The target is a tetratricopeptide repeat protein from Erysipelothrix aquatica.

Target sequence: MNHFETEISQTRQLLESRAYNQAHHFVSQLIVQNPYAAIPQNLLAVVLDAMGDSELALIHFRIAWILEPQSRVVNYNLSLLDSHFRTKKYALTPADCAVEHTLSSVRLEKHGNVSIIVPIHRSPSLFNR

Starting antibody Fv, numbered sequentially along each chain: VH: QVQLQQSGSELVRPGASVKLSCKASGYTFTDYDMHWVKQRPGQGLEWIGTINPYLGKTYYDEKFKNKATLTVDTSSSTAFMQLSSLTSEDSAVYFCTRSGSSDGDPDDGPYWGQGTLVTVSA VL: QAVVTQESALTTSPGETVTLTCRSSTGAVTKDYYANWVQEKPDHFFTGLIGDTTNRNPGVPARFSGSLIGHKAALTITGAQTEDESVYFCALEHRGRLVFGGGTKLTVL

Folding the sequences together gives this model.
């Protein structure tokens, strides 16, 4: 079973080194080798967004979502892409999804007897489509 | 020894265009983005735009998206910036500067060209 | 868009330690912003000093160091020299975009 653990690790190292062109090449070859896997598409989207191409990143996040609609990682990343945060940390693994750490970062706003969920980081975490 | 060598100064008429060059050496040209920067006295440094030589992708500050056009020639390791419809506001020194990275190369930090003076004179 | 803020001017004396700071309007400066420090010498001569927050370029004297202090990038000159009198810019790079601070004029008297 291929979980892409080594490939995710390599992509993370390249992103941390700002070797974006190498990351793009590496993940592009991973997609060629695994055209129906969602993880390579999610990796390419993260690389593209780090390079500043958010429009193309969205396309690849959506391709990943089509391939694996229940992916926690892909759904988390889609919710961040449309946020107003200038600094976003997209997830490469489920462990990167900071939602559980940010549950203390979500609060209820009371409007009379009605409560709504508000992200503490002031990002609208709701994601449309 | 990373080096960015820019083209010589330009004296141009209003309404004309000018194409500036930045020749890179001492590193793999396609591995790093190239930025272009404008400096006028008292205005500080303004980022104009960035080009990725690997993908050819360009990014512009909104102020410059209808003024500047960034290109590269990877066979000569040269970046270009064309400035169009020149006015007196375009009189400045223009720099190319290479992105830094952190992949462990001794020369990963930022490097700057020597600048090109553009004077737009009626 | 992000605004990057630096001290407009600082004065020090030879042998003293001085710290220049670089703050972003959008939040804390972290390693993700690849903070760079650049020295402008007379006649528009720019020399890269520090990349990736802490990494000195080759040939840059060891008295120059980069760090994160609190929520800001910082350039520290330990034992300032008269030749260090210059304008110092910080730049933050993120998603293919580069944002400069206004520059700090350092006077060494």
């Amino acid at each position: 079973m291929n979980h892409f653990e080594t490939e995710i690790s390599q992509t993370r190292q390249l992103l941390e080194s700002r070797a974006y062109n190498q990351a793009h090449h590496f993940v592009s070859q991973l997609i060629v080798q695994n055209p129906y896997a969602a993880i390579p598409q999610n990796l390419l989207a993260v690389v593209l967004d780090a390079m500043g191409d958010s429009e193309l990143a969205l396309i690849h996040f959506r391709i990943a979502w089509i391939l694996e609609p229940q992916s926690r990682v892909v759904n988390y990343n889609l919710s961040l892409l449309d946020s107003h945060f200038r600094t976003k940390k997209y997830a490469l693994t489920p462990a990167d999804c900071a939602v559980e750490h940010t549950l203390s970062s979500v609060r209820l706003e009371k409007h009379g007897n009605v409560s709504i969920i508000v992200p503490i980081h002031r990002s609208p975490s709701l994601f449309n489509r | 020894q990373v080096q960015l060598q820019q083209s010589g100064s330009e004296l141009v008429r209003p309404g004309a265009s000018v194409k500036l060059s930045c020749k890179a050496s001492g590193y793999t040209f396609t591995d790093y983005d190239m930025h272009w920067v404008k400096q006028r006295p008292g205005q500080g440094l303004e980022w104009i735009g960035t080009i990725n030589p690997y993908l050819g992708k360009t990014y512009y500050d909104e102020k410059f998206k209808n003024k500047a056009t960034l290109t590269v020639d990877t066979s000569s390791s040269t970046a270009f910036m064309q400035l169009s419809s020149l006015t007196s506001e375009d009189s400045a020194v223009y720099f190319c500067t290479r992105s830094g990275s952190s992949d462990g190369d001794p020369d990963d930090g930022p490097y700057w060209g020597q600048g090109t003076l553009v004077t737009v004179s009626a | 868009q992000a605004v990057v803020t630096q001290e407009s001017a600082l004065t020090t004396s030879p042998g003293e330690t001085v710290t220049l700071t670089c703050r972003s309007s959008t939040g804390a400066v972290t390693k993700d912003y690849y903070a760079n420090w650049v020295q402008e010498k007379p006649d528009h001569f720019f020399t890269g000093l520090i990349g990736d927050t802490t990494n000195r370029n080759p040939g840059v004297p060891a008295r120059f160091s980069g760090s994160l202090i609190g929520h800001k990038a910082a350039l520290t000159i330990t034992g300032a020299q008269t030749e260090d009198e210059s304008v110092y810019f910080c730049a933050l790079e993120h998603r293919g975009r580069l944002v400069f601070g206004g520059g700090t004029k350092l006077t060494v008297l």

All structures and binding outcomes here are computed predictions, with no assay behind them.

## Design 1

With heavy-chain Asp103→Phe and light-chain Arg95→Lys in place, the binder is predicted to far outperform the starting design, which has no reliable pose. Phe103, in CDR-H3, packs against target Ala19, a plausible partner for a nonpolar side chain. Lys95, in CDR-L3, forms a salt bridge with target Asp49 and touches Gly52. The credit cannot be divided, and both replacements enter the current lead.

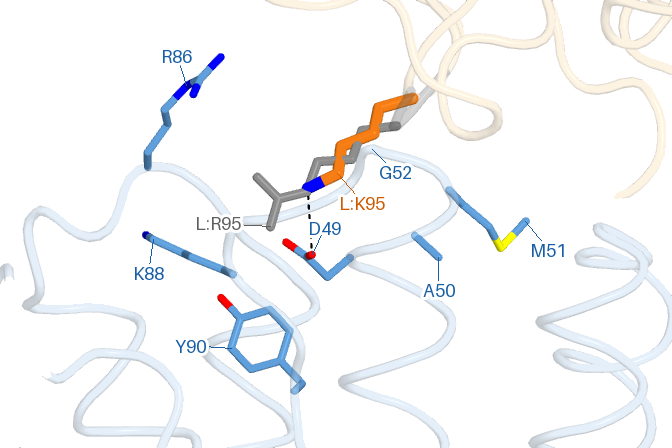
Light-chain Arg95→Lys near target Asp49 and Gly52, with the old side chain gray, the new one orange and target residues blue. Each close-up shows one of several predicted models, with close polar atoms joined by dashes; the text goes by what most predictions agree on, which may be fewer bonds.

## Design 2

For light-chain Lys95→Leu, predicted binding deteriorates sharply relative to the current lead, and no dependable pose remains. Leucine cannot pair with target Asp49, so the lost salt bridge is the likely cause.

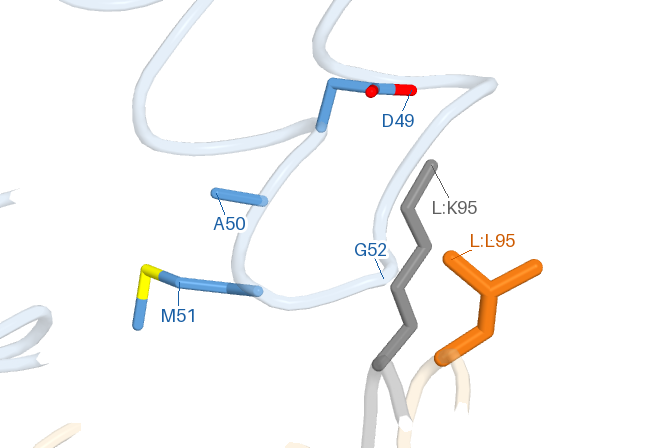
Light-chain Lys95→Leu overlaid on the earlier pose, near target Asp49 and Gly52.

## Design 3

Modelling places heavy-chain Tyr54→Lys with light-chain Lys95→Asn far below the current lead. The pose becomes uncertain. Tyr54, in CDR-H2, gives up the ring that packs against target Asn21 and His24, while Asn95 is polar but too short and uncharged to imitate lysine. Either could be responsible.

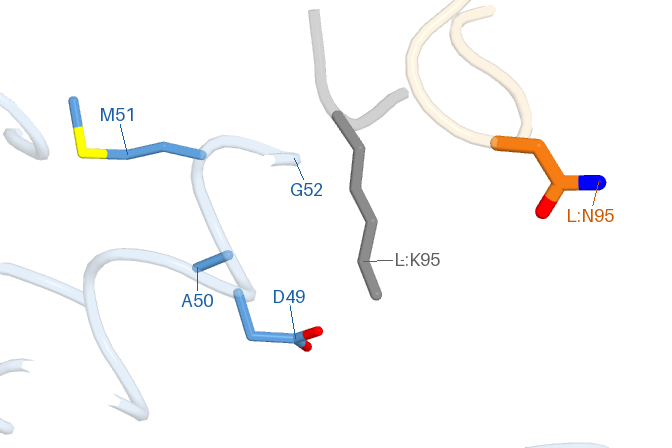
Light-chain Lys95→Asn overlaid on the earlier pose, near target Asp49 and Gly52.

## Design 4

Judged against the current lead, the variant with heavy-chain Tyr59→Leu and light-chain Tyr33→His has a much looser predicted hold. Its placement is unresolved. In the lead, Tyr59 of CDR-H2 hydrogen-bonds to the backbone of target Met51 and rests against Gly52. Leucine has no polar group to offer, making it the likelier culprit, since Tyr33 makes no consistent target contact.

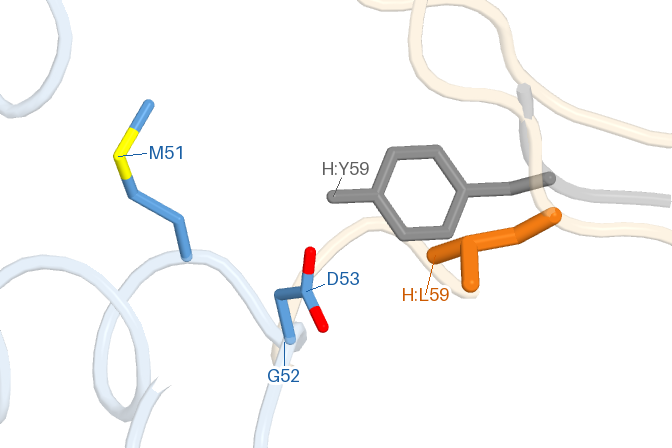
Heavy-chain Tyr59→Leu beside target Met51, Gly52 and Asp53.

## Design 5

With heavy-chain Asp31→Gly and light-chain Tyr34→Val, the binder is expected to underperform the current lead badly. No convincing pose emerges. Asp31, in CDR-H1, only grazes target Asn21, whereas Tyr34, in CDR-L1, packs against target Arg18. Aromatic faces suit arginine, so losing the ring may matter more, though the pairing leaves this unproven.

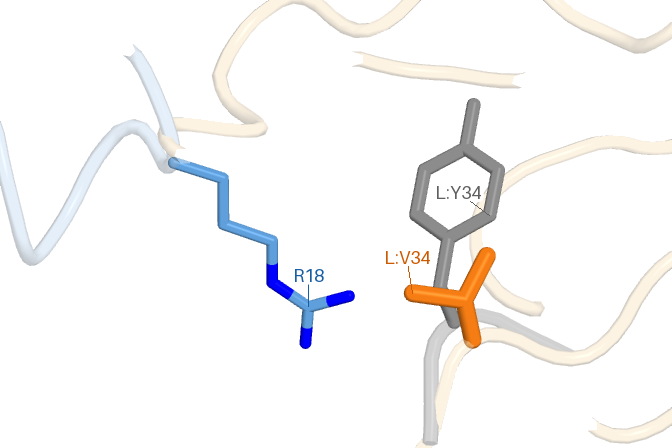
Light-chain Tyr34→Val overlaid on the earlier pose, beside target Arg18.

## Design 6

For heavy-chain Tyr54→Ile, computed binding falls steeply from the current lead. Isoleucine still packs against target Asn21 but loses His24, and a new hydrogen bond from heavy-chain Tyr59 to the target Asp53 backbone does not compensate. Position 54 seems to need a broad ring spanning both residues, which also fits the lysine in design 3.

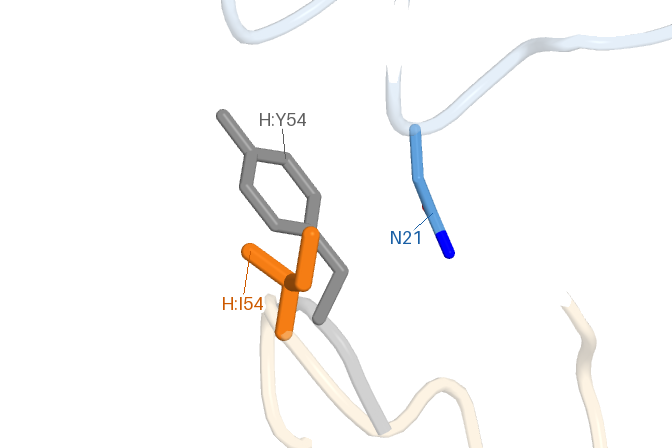
Heavy-chain Tyr54→Ile beside target Asn21, with the old binder overlaid on the new pose.

## Design 7

Heavy-chain Lys57→Asn with light-chain Gly27→Met is predicted to rank well below the current lead. The binder has no settled pose. Neutral asparagine cannot keep the salt bridge between Lys57, in CDR-H2, and target Asp53. Gly27 has no regular target contact, but replacing it could reshape CDR-L1, so the cause is ambiguous.

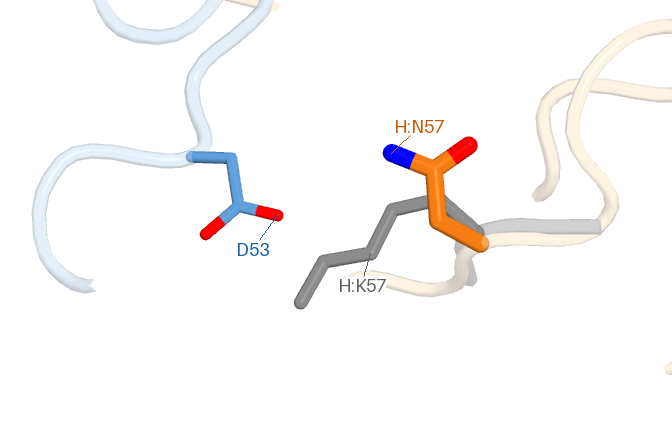
Heavy-chain Lys57→Asn beside target Asp53.

## Design 8

Against the current lead, heavy-chain Asp31→Ser with heavy-chain Phe103→Pro gives a far looser modelled hold. Ser31 brushes target Asn21 just as aspartate does. Pro103 touches target Ser17 as well as Ala19, but heavy-chain Ser102 loses its packing on Ser17, and light-chain Lys31 comes close to the similarly charged target Arg18. Proline's rigid backbone may be distorting CDR-H3.

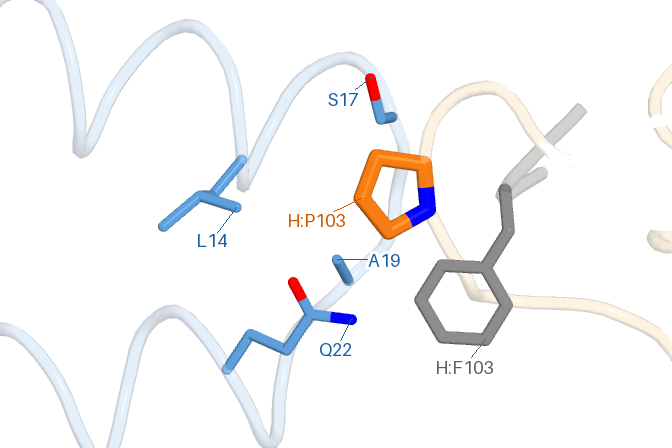
Heavy-chain Phe103→Pro among target Leu14, Ser17, Ala19 and Gln22.

## Design 9

With heavy-chain Phe103→Ile and light-chain Gly96→Ala, the binder is predicted to outperform the current lead. Ile103 keeps the packing on target Ala19, and Ala96, like glycine, only skims target Met51. These contacts do not explain the gain, although they suggest that position 103 needs no aromatic ring. Both replacements carry forward.

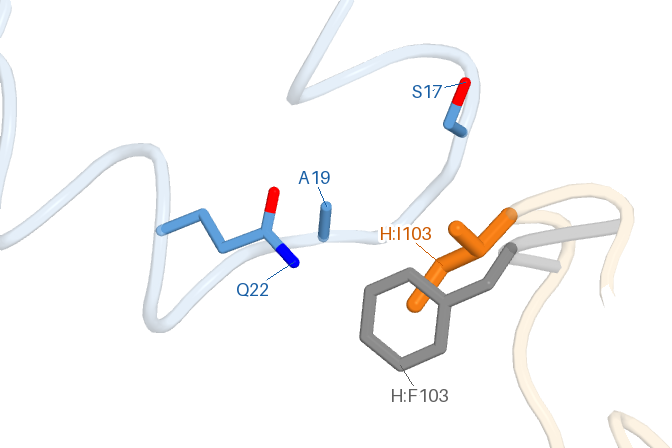
Heavy-chain Phe103→Ile near target Ser17, Ala19 and Gln22.

## Design 10

For light-chain Asp32→Gly with light-chain Lys95→Arg, predicted binding deteriorates greatly from the current lead. The pose is no longer trustworthy. Glycine removes the salt bridge between Asp32, in CDR-L1, and target Lys89. Arginine keeps the positive charge at 95, but its bulkier tip may fit poorly by target Asp49 and Gly52. The starting design also has Arg95, though neither case isolates it.

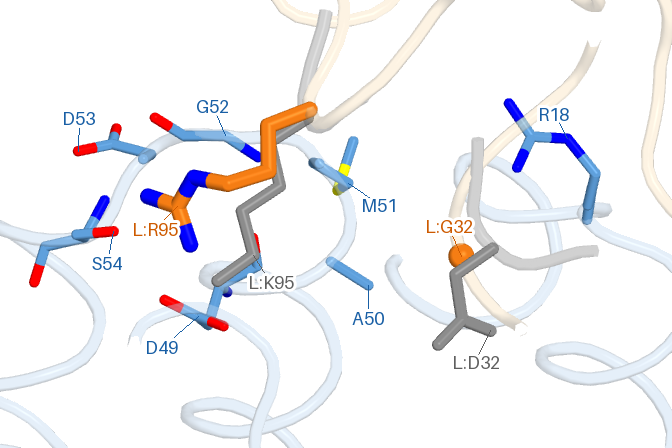
Light-chain Lys95→Arg and Asp32→Gly overlaid on the earlier pose, near target Arg18, Asp49 and Gly52.

## Design 11

Computation puts light-chain Asp32→Asn far below the current lead. The salt bridge with target Lys89 dwindles to a glancing contact. Asparagine has nearly the shape of aspartate, so the negative charge is probably what counts. That loss could also suffice to explain design 10.

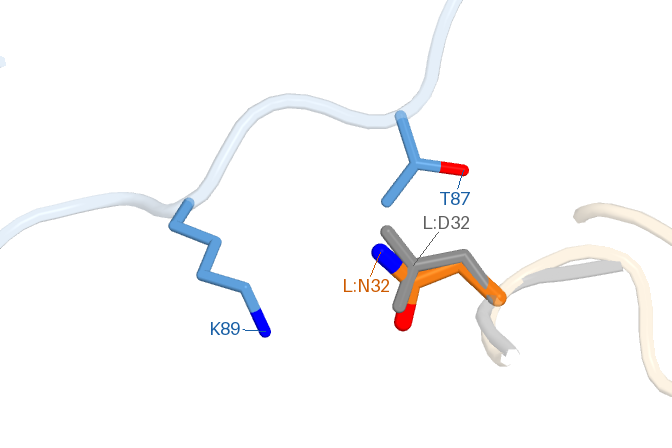
Light-chain Asp32→Asn near target Thr87 and Lys89.

## Design 12

Compared with the current lead, heavy-chain Asn52→Leu with light-chain Lys95→Ala has a much weaker predicted grip. No clear pose is found. Leucine cannot reproduce the hydrogen bond from Asn52, in CDR-H2, to target Asn21, and alanine forfeits the salt bridge with target Asp49. Since changing Lys95 alone is costly in design 2, this says little about Asn52.

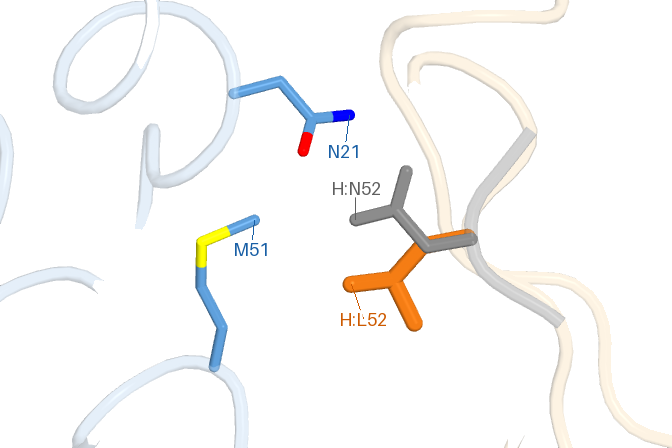
Heavy-chain Asn52→Leu overlaid on the earlier pose, near target Asn21 and Met51.

## Design 13

With heavy-chain Tyr59→Ile and light-chain Tyr34→Leu, the binder is expected to fall far short of the current lead. Its pose is again unreliable. Tyr59 loses its means of hydrogen-bonding to the target Met51 backbone, and Tyr34 loses the ring that lies against target Arg18. As in designs 4 and 5, aliphatic substitutes appear inadequate, but neither position is tested alone.

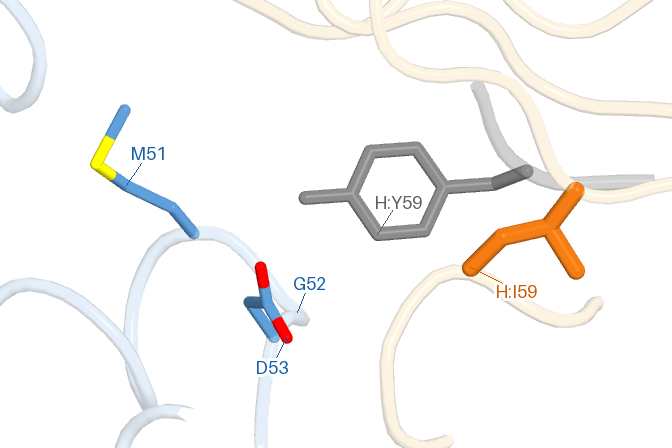
Heavy-chain Tyr59→Ile beside target Met51, Gly52 and Asp53.

## Design 14

For heavy-chain Leu55→Phe with light-chain Lys95→Leu, modelled binding drops heavily relative to the current lead. The binder cannot be placed with confidence. Leu55, in CDR-H2, packs against target His24 and Met51, where phenylalanine might be crowded. However, Leu95 already abolishes the pose in design 2, so Phe55 cannot be judged.

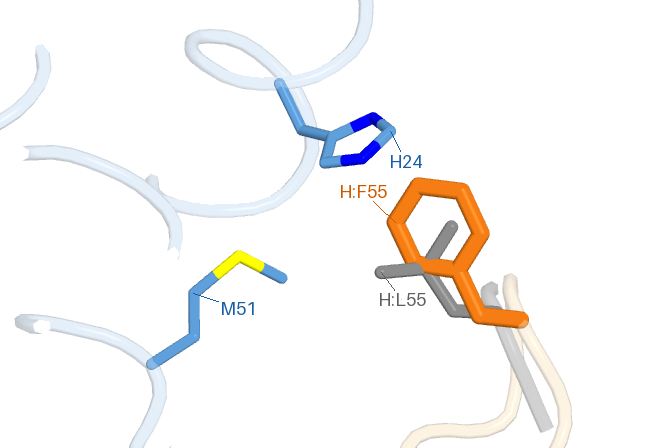
Heavy-chain Leu55→Phe overlaid on the earlier pose, near target His24 and Met51.

## Design 15

The prediction for light-chain Glu93→Asp places it above the current lead. Glu93, in CDR-L3, hardly reaches target Arg18, whereas Asp93 makes both a salt bridge and a backbone hydrogen bond with it. The charge is unchanged, so the shorter side chain probably positions the carboxylate better. This replacement is kept.

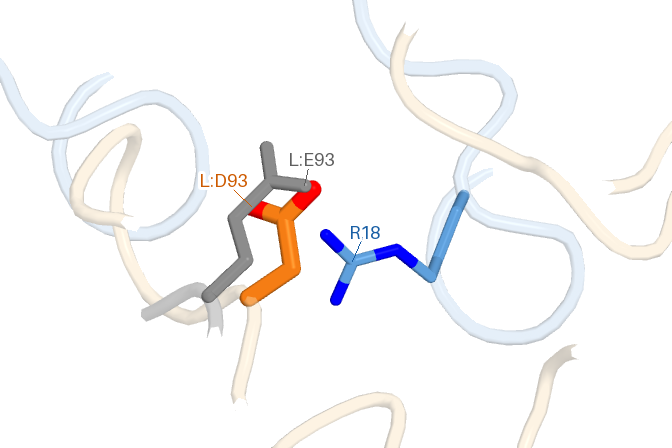
Light-chain Glu93→Asp beside target Arg18.

## What this target wants

Design 15 is the best overall, with a confidently modelled interface and far better predicted binding than the start. It carries heavy-chain Asp103→Ile and light-chain Glu93→Asp, Arg95→Lys and Gly96→Ala.

Final sequence: VH: QVQLQQSGSELVRPGASVKLSCKASGYTFTDYDMHWVKQRPGQGLEWIGTINPYLGKTYYDEKFKNKATLTVDTSSSTAFMQLSSLTSEDSAVYFCTRSGSSIGDPDDGPYWGQGTLVTVSA VL: QAVVTQESALTTSPGETVTLTCRSSTGAVTKDYYANWVQEKPDHFFTGLIGDTTNRNPGVPARFSGSLIGHKAALTITGAQTEDESVYFCALDHKARLVFGGGTKLTVL

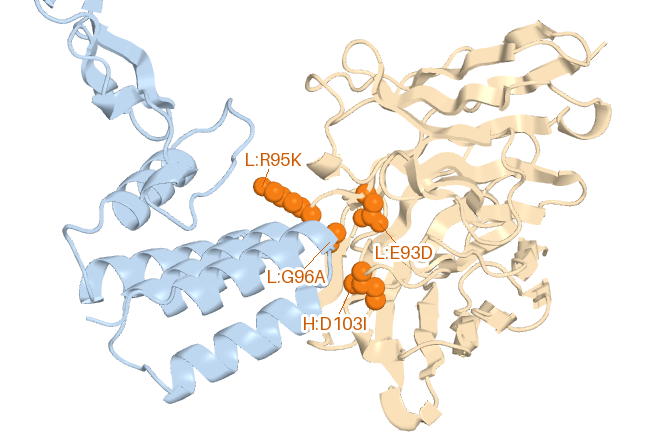
The final complex, with the target pale blue, the binder pale orange and side chains that differ from the start as orange spheres.

On the light chain, the predictions favor well-placed complementary charges: Lys95 for target Asp49, Asp32 for target Lys89 and Asp93 for target Arg18. Each is supported by a single replacement. Target Arg18 also has a backbone hydrogen bond with light-chain Asp32, and packs against light-chain Tyr34 and heavy-chain Ser101.

On the heavy chain, they favor aromatic Tyr54 across target Asn21 and His24, and nonpolar Ile103 on target Ala19. With less direct evidence, they support keeping Leu55 against target His24 and Met51, Tyr59 bonded to the target Met51 backbone, and Asn52 bonded to target Asn21. Backbone hydrogen bonds from heavy-chain Thr30 to target Asn21 and from heavy-chain Ser102 to target Ser17 complete the interface.

The predictions argue most clearly against neutralizing light-chain Asp32 or Lys95 and against trading heavy-chain Tyr54 for an aliphatic residue. Paired replacements also suggest avoiding proline at heavy-chain 103 and leaving heavy-chain Lys57, heavy-chain Tyr59 and light-chain Tyr34 intact. Even with the charge matched, side-chain length deserves attention, as light-chain 93 shows.